Side-chain preferences of a minibinder against a Flavobacteriaceae response regulator

A proline in a surface loop is the landmark of the site examined here, on a response regulator from Flavobacteriaceae. Around it are serine-rich loops and a helix bearing both hydrophobic and basic side chains. All structures and binding effects described below came from computation and would have to be confirmed by experiment.

The target sequence, possibly one domain of the protein, was: MGKWSIGVIDDDDIYQMIMHKLICRTGLFKEKKKYCSAVMALEDFQDFNKALPDIILLDINMPEVDGWQFIERMRKLRPGFSTETRIYVVTSSIASSDVEKARTYEEIFEFLSKPLSVAKLKEIGEALDKSKSSA

The starting minibinder, of 66 residues, was: SRTARLLRRWLRNLLASRPRFIDFTRRYYMRQGHSREEALRLARELADAEATGVTEVAQELIREHQ

A model of the two together, with the target as the first chain:
């Protein structure tokens, strides 16, 4: 059983199915939370008695509330949330403007292109191992 | 099934995005100091490695939903 929790915020049901399988193959994640919209995730995260996922994989292009708006809403909902959860923005588009925009958000740990491999997901979990072991 | 058709289309679209992924990754490696040729080789290797695992998972899901 893995030691970290991970949330995937993405409105693409097919991507969610694939990510579930890939995440399971790592063996590093004890809890996998599927959020098919930013709204669904925000509703869950307003319960302050529940810890945030250790890692969030966040899509940008979602209806109603996009990935940028998700981060901005989280700033109001849970000030300082980025010290509790490590956010990776994951997108199928790698325009230079999106990369530059991501740099203006201090909450984003890394900007990634789809697809994510098992190897990359392991890197993500292992990086958290290193940061938590030094604390 | 409909899910299997959507999975095949998703995989096809993903693989079609390979040139853009390689171009972005090549530029990333060049910013780290690699030559254009070396950066391109590394980008193609990464693209192939990531695509292999995702393809296997997609095919597994397709079989589950047929």
């Amino acid at each position: 059983m893995g030691k970290w929790s991970i949330g995937v915020i993405d409105d693409d049901d097919i991507y969610q199915m694939i990510m579930h399988k890939l995440i399971c193959r790592t063996g590093l994640f004890k809890e996998k939370k599927k959020y098919c919209s930013a709204v669904m995730a925000l509703e869950d995260f307003q319960d302050f008695n529940k810890a945030l996922p250790d890692i969030i994989l966040l899509d940008i292009n979602m209806p109603e509330v996009d990935g940028w708006q998700f981060i901005e809403r989280m700033r109001k909902l849970r000030p300082g949330f980025s010290t509790e959860t490590r956010i990776y923005v994951v997108t199928s588009s790698i325009a230079s403007s999106d990369v530059e925009k991501a740099r203006t958000y201090e909450e984003i740990f890394e900007f990634l292109s789809k697809p994510l491999s098992v190897a990359k997901l392991k890197e993500i979990g292992e990086a958290l191992d290193k940061s938590k072991s030094s604390a | 099934s409909r899910t299997a058709r959507l999975l095949r289309r998703w995989l096809r679209n993903l693989l079609a995005s390979r040139p853009r992924f390689i171009d972005f990754t090549r530029r990333y490696y060049m910013r780290q100091g690699h030559s254009r040729e070396e950066a391109l080789r590394l980008a193609r290797e990464l693209a192939d490695a990531e695509a292999t695992g995702v393809t296997e998972v997609a095919q597994e899901l397709i079989r589950e939903h047929q």

In the starting model, the binder's first helix ran from target Ile14 and Met17 toward the loops holding Ile94 and Ser113. Its second helix passed target Pro115 and lay along Ile18, Lys21 and Arg25. Each design was made from, and compared with, the best one so far, called the reference.

The first design combined Phe24→Trp + Leu61→Ala. Binder Phe24 had rested on target Ile94, and Leu61 on target Met17, Ile18 and Lys21. The pair was predicted to weaken binding greatly, and the binder could not be placed reliably. Alanine may have left a hollow, or tryptophan may have crowded the loop; the effects were not separable.

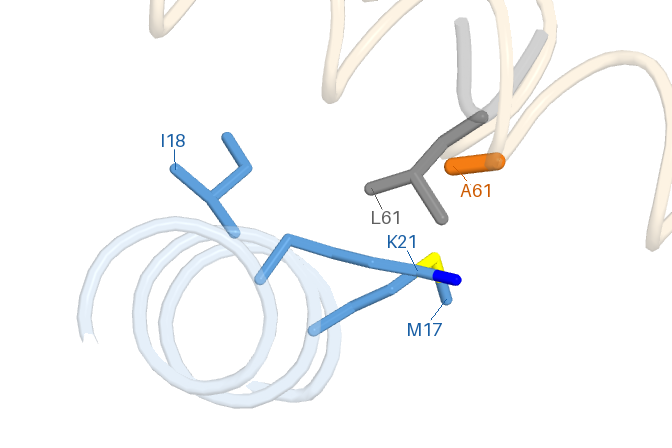
Leu61→Ala is shown with the old side chain in gray, the new one in orange, and target Met17, Ile18 and Lys21 in blue. The close-ups each come from a single predicted structure, whose polar contacts are dashed; the description keeps to bonds found in a majority of the models.

Ala58→Phe enlarged a second-helix residue that only grazed target Ile18. Predicted binding fell sharply, with no dependable bound arrangement. The space beside Ile18 was probably too small for an aromatic ring.

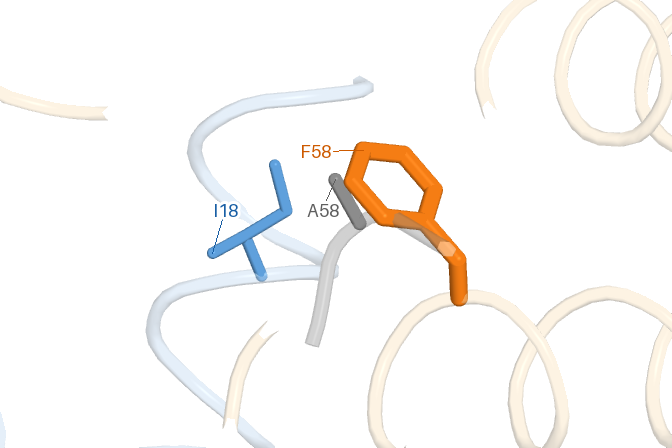
Ala58→Phe is shown beside target Ile18.

In the first helix, Leu6→Pro replaced a side chain lying against target Ile14. This too was predicted to weaken binding severely, and the complex became uncertain. Proline lacks the backbone NH needed for helical hydrogen bonding and likely distorted the helix.

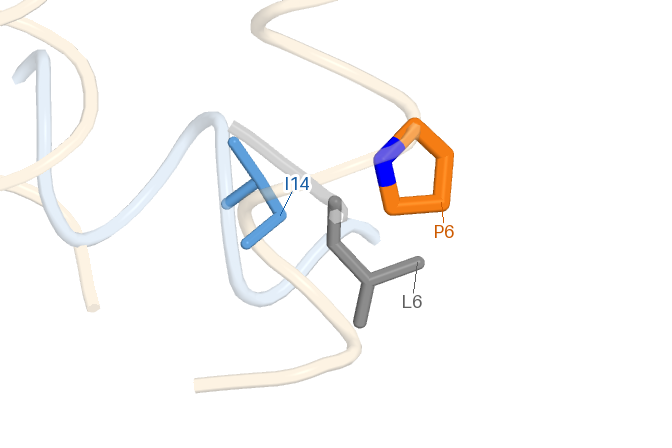
Leu6→Pro is shown near target Ile14, with the variant laid onto the reference pose.

Thr25→Asn altered a first-helix position that had no consistent contact with the target. The substitution was predicted to strengthen binding, and this design became the reference. Asn25 formed a hydrogen bond to target Ser113, while binder Glu50 gained one to target Ser117. The amide presumably reached a loop hydroxyl that the shorter threonine could not.

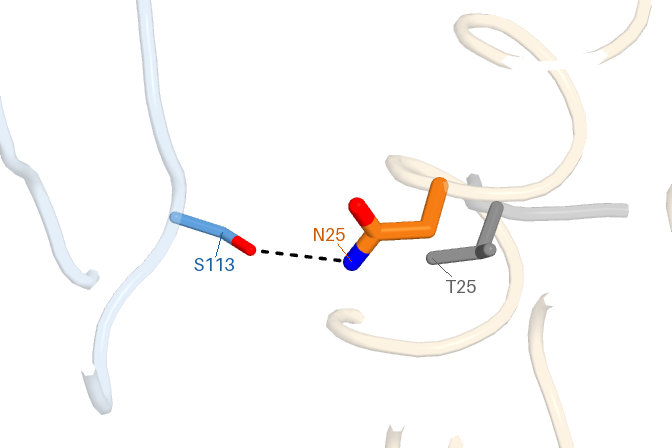
Thr25→Asn is shown with target Ser113.

Glu50→Asp + Leu61→Met changed two sites on the second helix. Glu50 had lain along target Pro115, Leu116 and Ser117, and Leu61 against target Met17, Ile18 and Lys21. Together the substitutions weakened predicted binding. Asp50 kept the Ser117 hydrogen bond but no longer reached Leu116. Met61 retained leucine's partners, although binder Val57 lost contact with target Ile18. Either change could have loosened the fit.

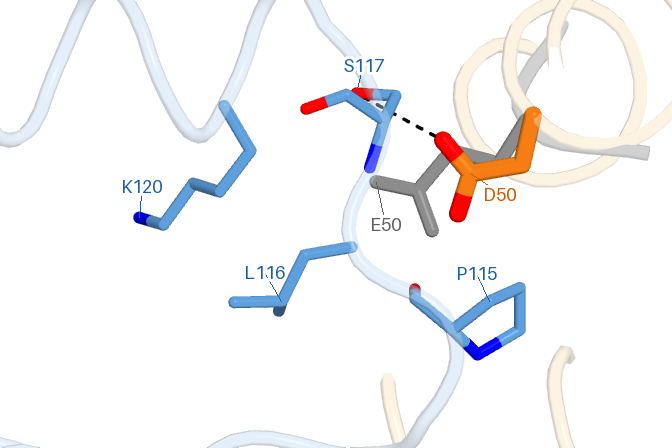
Glu50→Asp is shown with target Pro115, Leu116, Ser117 and Lys120.

Leu61→Met was then made alone, against the same patch of target helix. Binding was again predicted to weaken, so the aspartate was not needed for a loss. Methionine touched the same residues, but binder Val57 again left target Ile18. The binder's Glu50 hydrogen bond and its Glu56 salt bridge to target Arg25 also disappeared, while binder Arg31 met target Arg103. A flexible, unbranched chain may have seated the helix less well than leucine.

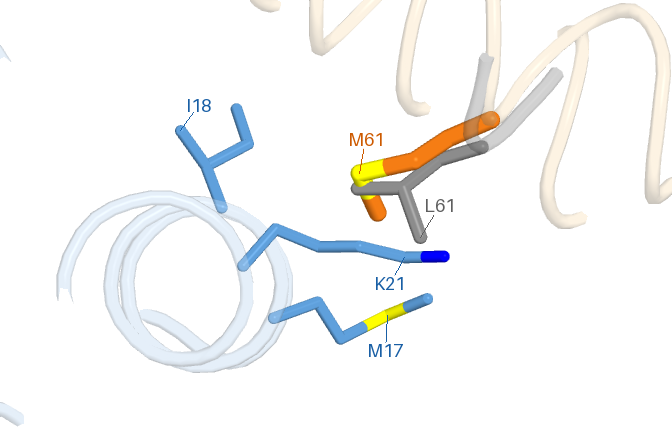
Leu61→Met is shown against target Met17, Ile18 and Lys21.

Phe24→Glu put a charge in place of a first-helix ring that, in the reference, contacted target Ile94, Phe111, Leu112 and Ser113. Predicted binding strengthened, and the substitution was carried forward. Glu24 hydrogen-bonded to target Ser93 and the backbone of Ile94. Binder Tyr28 settled on target Ile94 and Val99, and Arg31 on target Ser96, though Glu50 lost its hydrogen bond. The carboxylate appeared to suit the loop's polar groups, with tyrosine taking over some nonpolar contact.

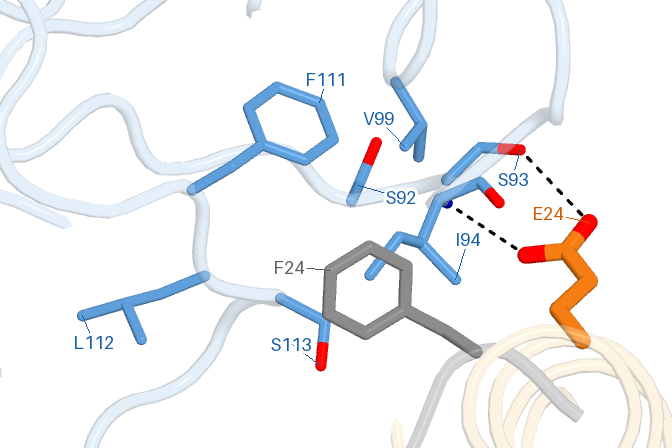
Phe24→Glu is shown among target Ser92, Ser93, Ile94, Val99, Phe111, Leu112 and Ser113.

Leu6→Ile exchanged the leucine on target Ile14 for its isomer. The design was predicted to bind more weakly. Ile6 still touched Ile14, but binder Trp10 lost its hydrogen bond to target Asp12, and Arg31 left target Ser96. Branching nearer the backbone may have shifted the first helix.

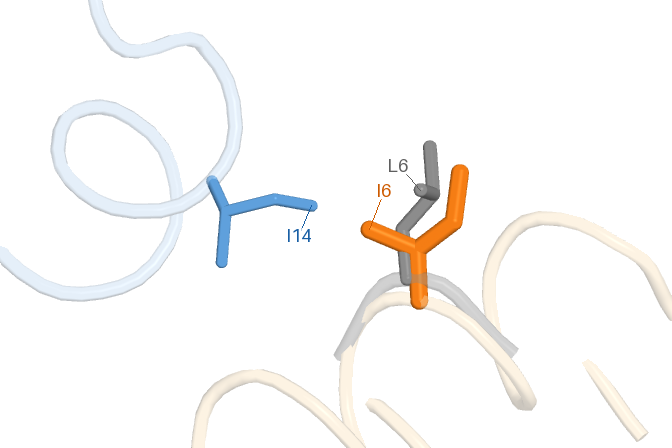
Leu6→Ile is shown beside target Ile14.

Near the binder's amino terminus, Thr3→Trp replaced a small residue resting on target Met17. A large loss of binding was predicted. Tryptophan maintained that contact, but binder Leu6 parted from target Ile14, suggesting that the bulky indole propped this end of the helix away.

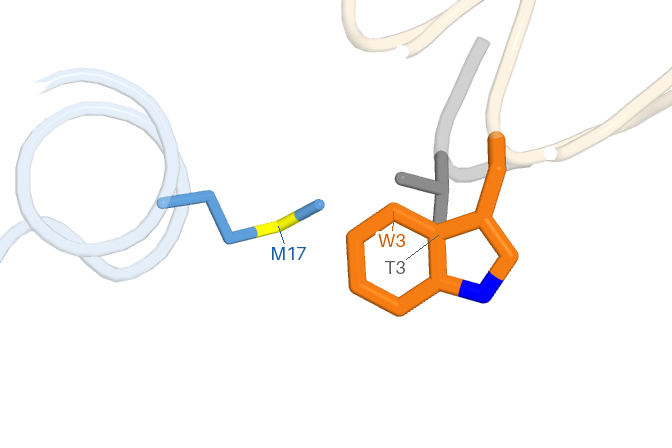
Thr3→Trp is shown with target Met17.

Val54→Thr introduced a hydroxyl where the second helix met target Ile18 and Pro115. It was predicted to weaken binding. Thr54 only brushed these residues and their neighbours Leu22 and Leu116. Binder Glu50 gained a hydrogen bond to the target's Ser117 backbone, and Arg31 lost target Ser96. Since threonine resembles valine in shape, its polarity was the likelier cost on this nonpolar surface.

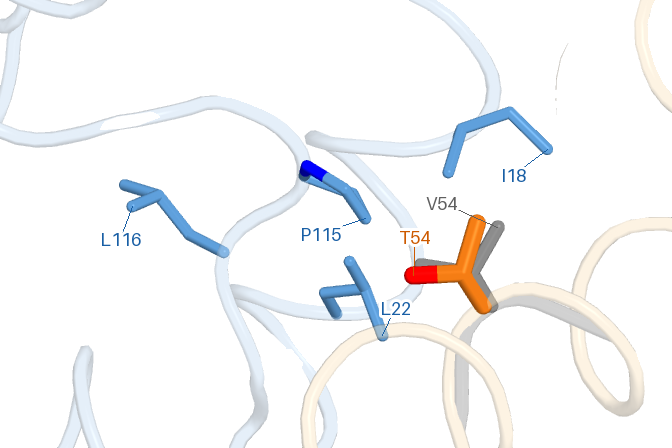
Val54→Thr is shown among target Ile18, Leu22, Pro115 and Leu116.

Leu61→Phe brought an aromatic ring to the contact with target Met17, Ile18 and Lys21. Modelled binding was far weaker, and no trustworthy placement emerged. The rigid ring was probably too large for the space that leucine filled.

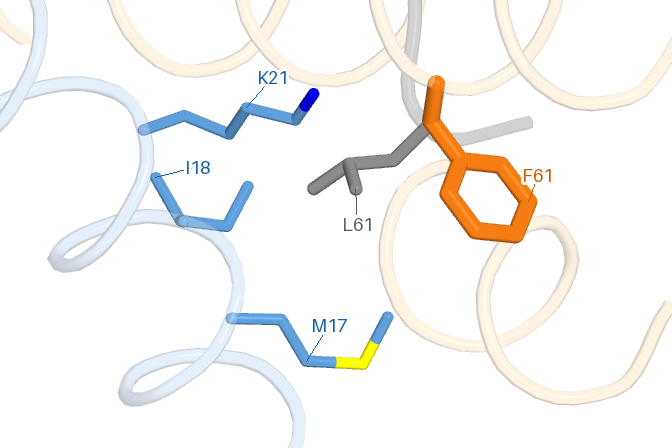
Leu61→Phe is shown near target Met17, Ile18 and Lys21, with the variant laid onto the reference pose.

Leu61→Glu presented an acid to those same target residues. This was also predicted to weaken binding greatly, leaving the binder's position unresolved. Any attraction to Lys21 was presumably outweighed by the cost of holding a charge against Met17 and Ile18.

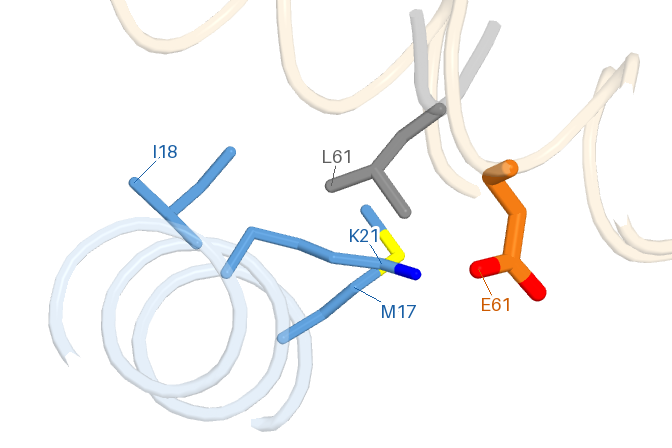
Leu61→Glu is shown with target Met17, Ile18 and Lys21.

Glu64→Arg reversed the charge of a second-helix residue that formed a salt bridge with target Lys21. Predicted binding dropped steeply. Arg64 lay close to the lysine, so repulsion likely replaced attraction; binder Arg31 also lost target Ser96.

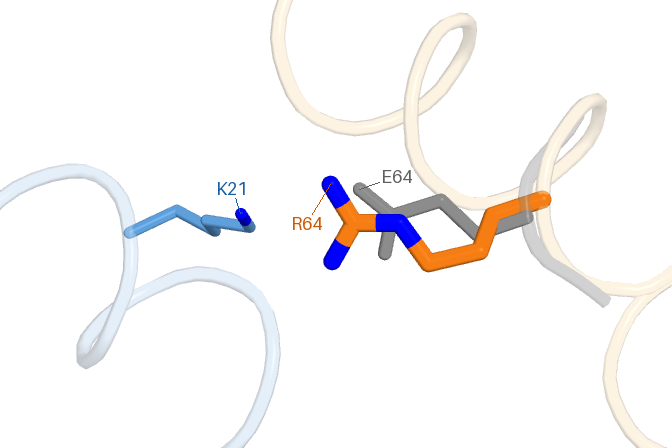
Glu64→Arg is shown beside target Lys21.

Glu50→Thr shortened and neutralized the side chain running along target Pro115, Leu116 and Ser117. It was predicted to strengthen binding and gave the new reference. Thr50 touched only Pro115, while binder Glu24 gained contact with target Ala95 and Arg31 left target Ser96. These contacts did not readily explain the gain, although a small neutral residue may be easier to shield from water than a carboxylate.

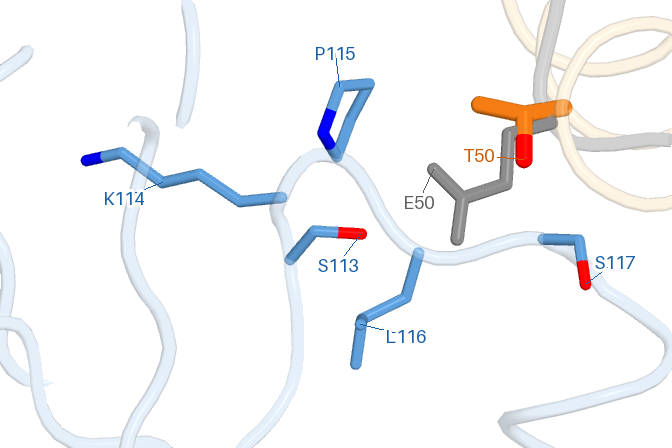
Glu50→Thr is shown along the target loop from Ser113 to Ser117.

Val57→Gln placed a longer, polar side chain where valine had nestled among target Ile18, Lys21, Leu22 and Arg25. The computed result was much weaker binding. The binder adopted a different pose, with Gln57 touching target Pro115 and hydrogen-bonding to the backbone there and at Ser113. The original, largely nonpolar niche apparently could not accommodate the amide.

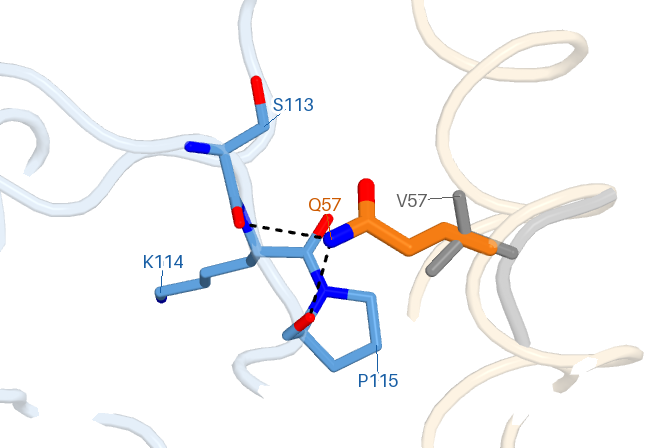
Val57→Gln is shown with target Ser113, Lys114 and Pro115, with the old binder laid onto the variant's pose.

Glu24→Phe restored the original ring in place of the glutamate that hydrogen-bonded to target Ser93 and touched Ala95. Predicted binding was essentially unchanged, and the reference kept Glu24. The ring regained target Ile94, Phe111, Leu112 and Ser113, and binder Phe21 met target Lys114 and Pro115. Binder Tyr28 traded target Ile94 and Val99 for a hydrogen bond to Glu110, and binder Val54 lost target Ile18. With Thr50 present the two arrangements seemed comparable, so glutamate's earlier advantage may have depended on the surrounding sequence.

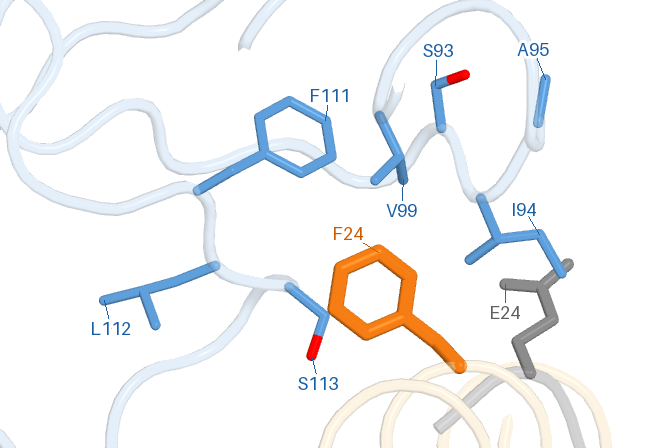
Glu24→Phe is shown among target Ser93, Ile94, Ala95, Val99, Phe111, Leu112 and Ser113.

Leu14→Phe + Arg27→Gln changed first-helix residues that touched target Pro115 and Ala95, respectively. The combination was predicted to strengthen binding, and both substitutions were kept. Phe14 remained on Pro115, whereas Gln27 made no lasting target contact. Aromatic faces often stack well on proline, which offered a plausible explanation, but neither substitution was tested alone.

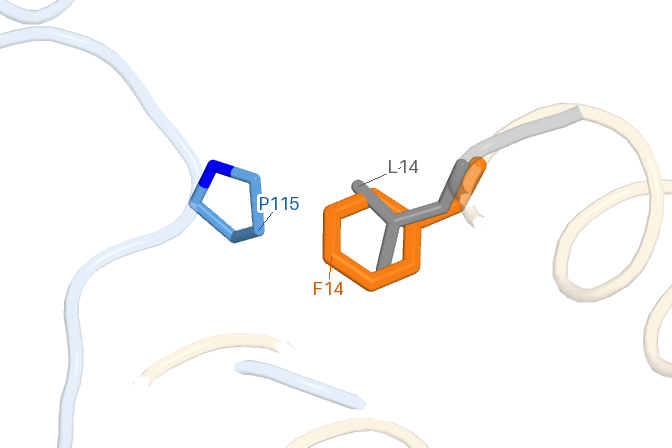
Leu14→Phe is shown against target Pro115.

This design was the best overall and was predicted to bind far more strongly than the start, with a confidently modelled interface. It carried Leu14→Phe + Phe24→Glu + Thr25→Asn + Arg27→Gln + Glu50→Thr.

Its sequence was: SRTARLLRRWLRNFLASRPRFIDENRQYYMRQGHSREEALRLARELADATATGVTEVAQELIREHQ

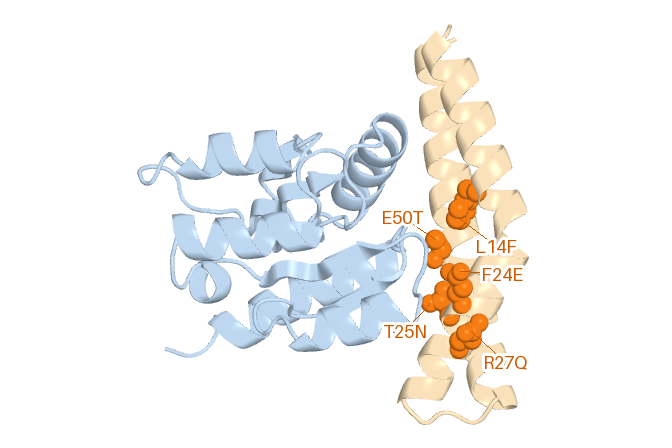
The whole final complex is shown with the target in pale blue, the binder in pale orange, and side chains that differ from the start as orange spheres.

Taken together, the predictions favored closely fitted nonpolar side chains against the target helix and Pro115: leucine at binder positions 6 and 61, and valine at 54 and 57. Beside them, binder Trp10, which was never varied, covered target Ile14, Tyr15 and Ile18. Acidic residues complemented the helix's basic edge, with binder Glu64 facing target Lys21 and the unvaried Glu56 and Glu60 facing target Arg25.

Along the target loops, the predictions favored asparagine at binder position 25, threonine at 50, and phenylalanine at 14 together with glutamine at 27, while position 24 could hold either glutamate or phenylalanine. They argued against large rings at 3, 58 and 61, polar groups at 54, 57 and 61, proline at 6, and positive charge at 64. Even isoleucine at 6 and methionine at 61 weakened predicted binding, suggesting that the target helix selects for side-chain shape as well as hydrophobicity.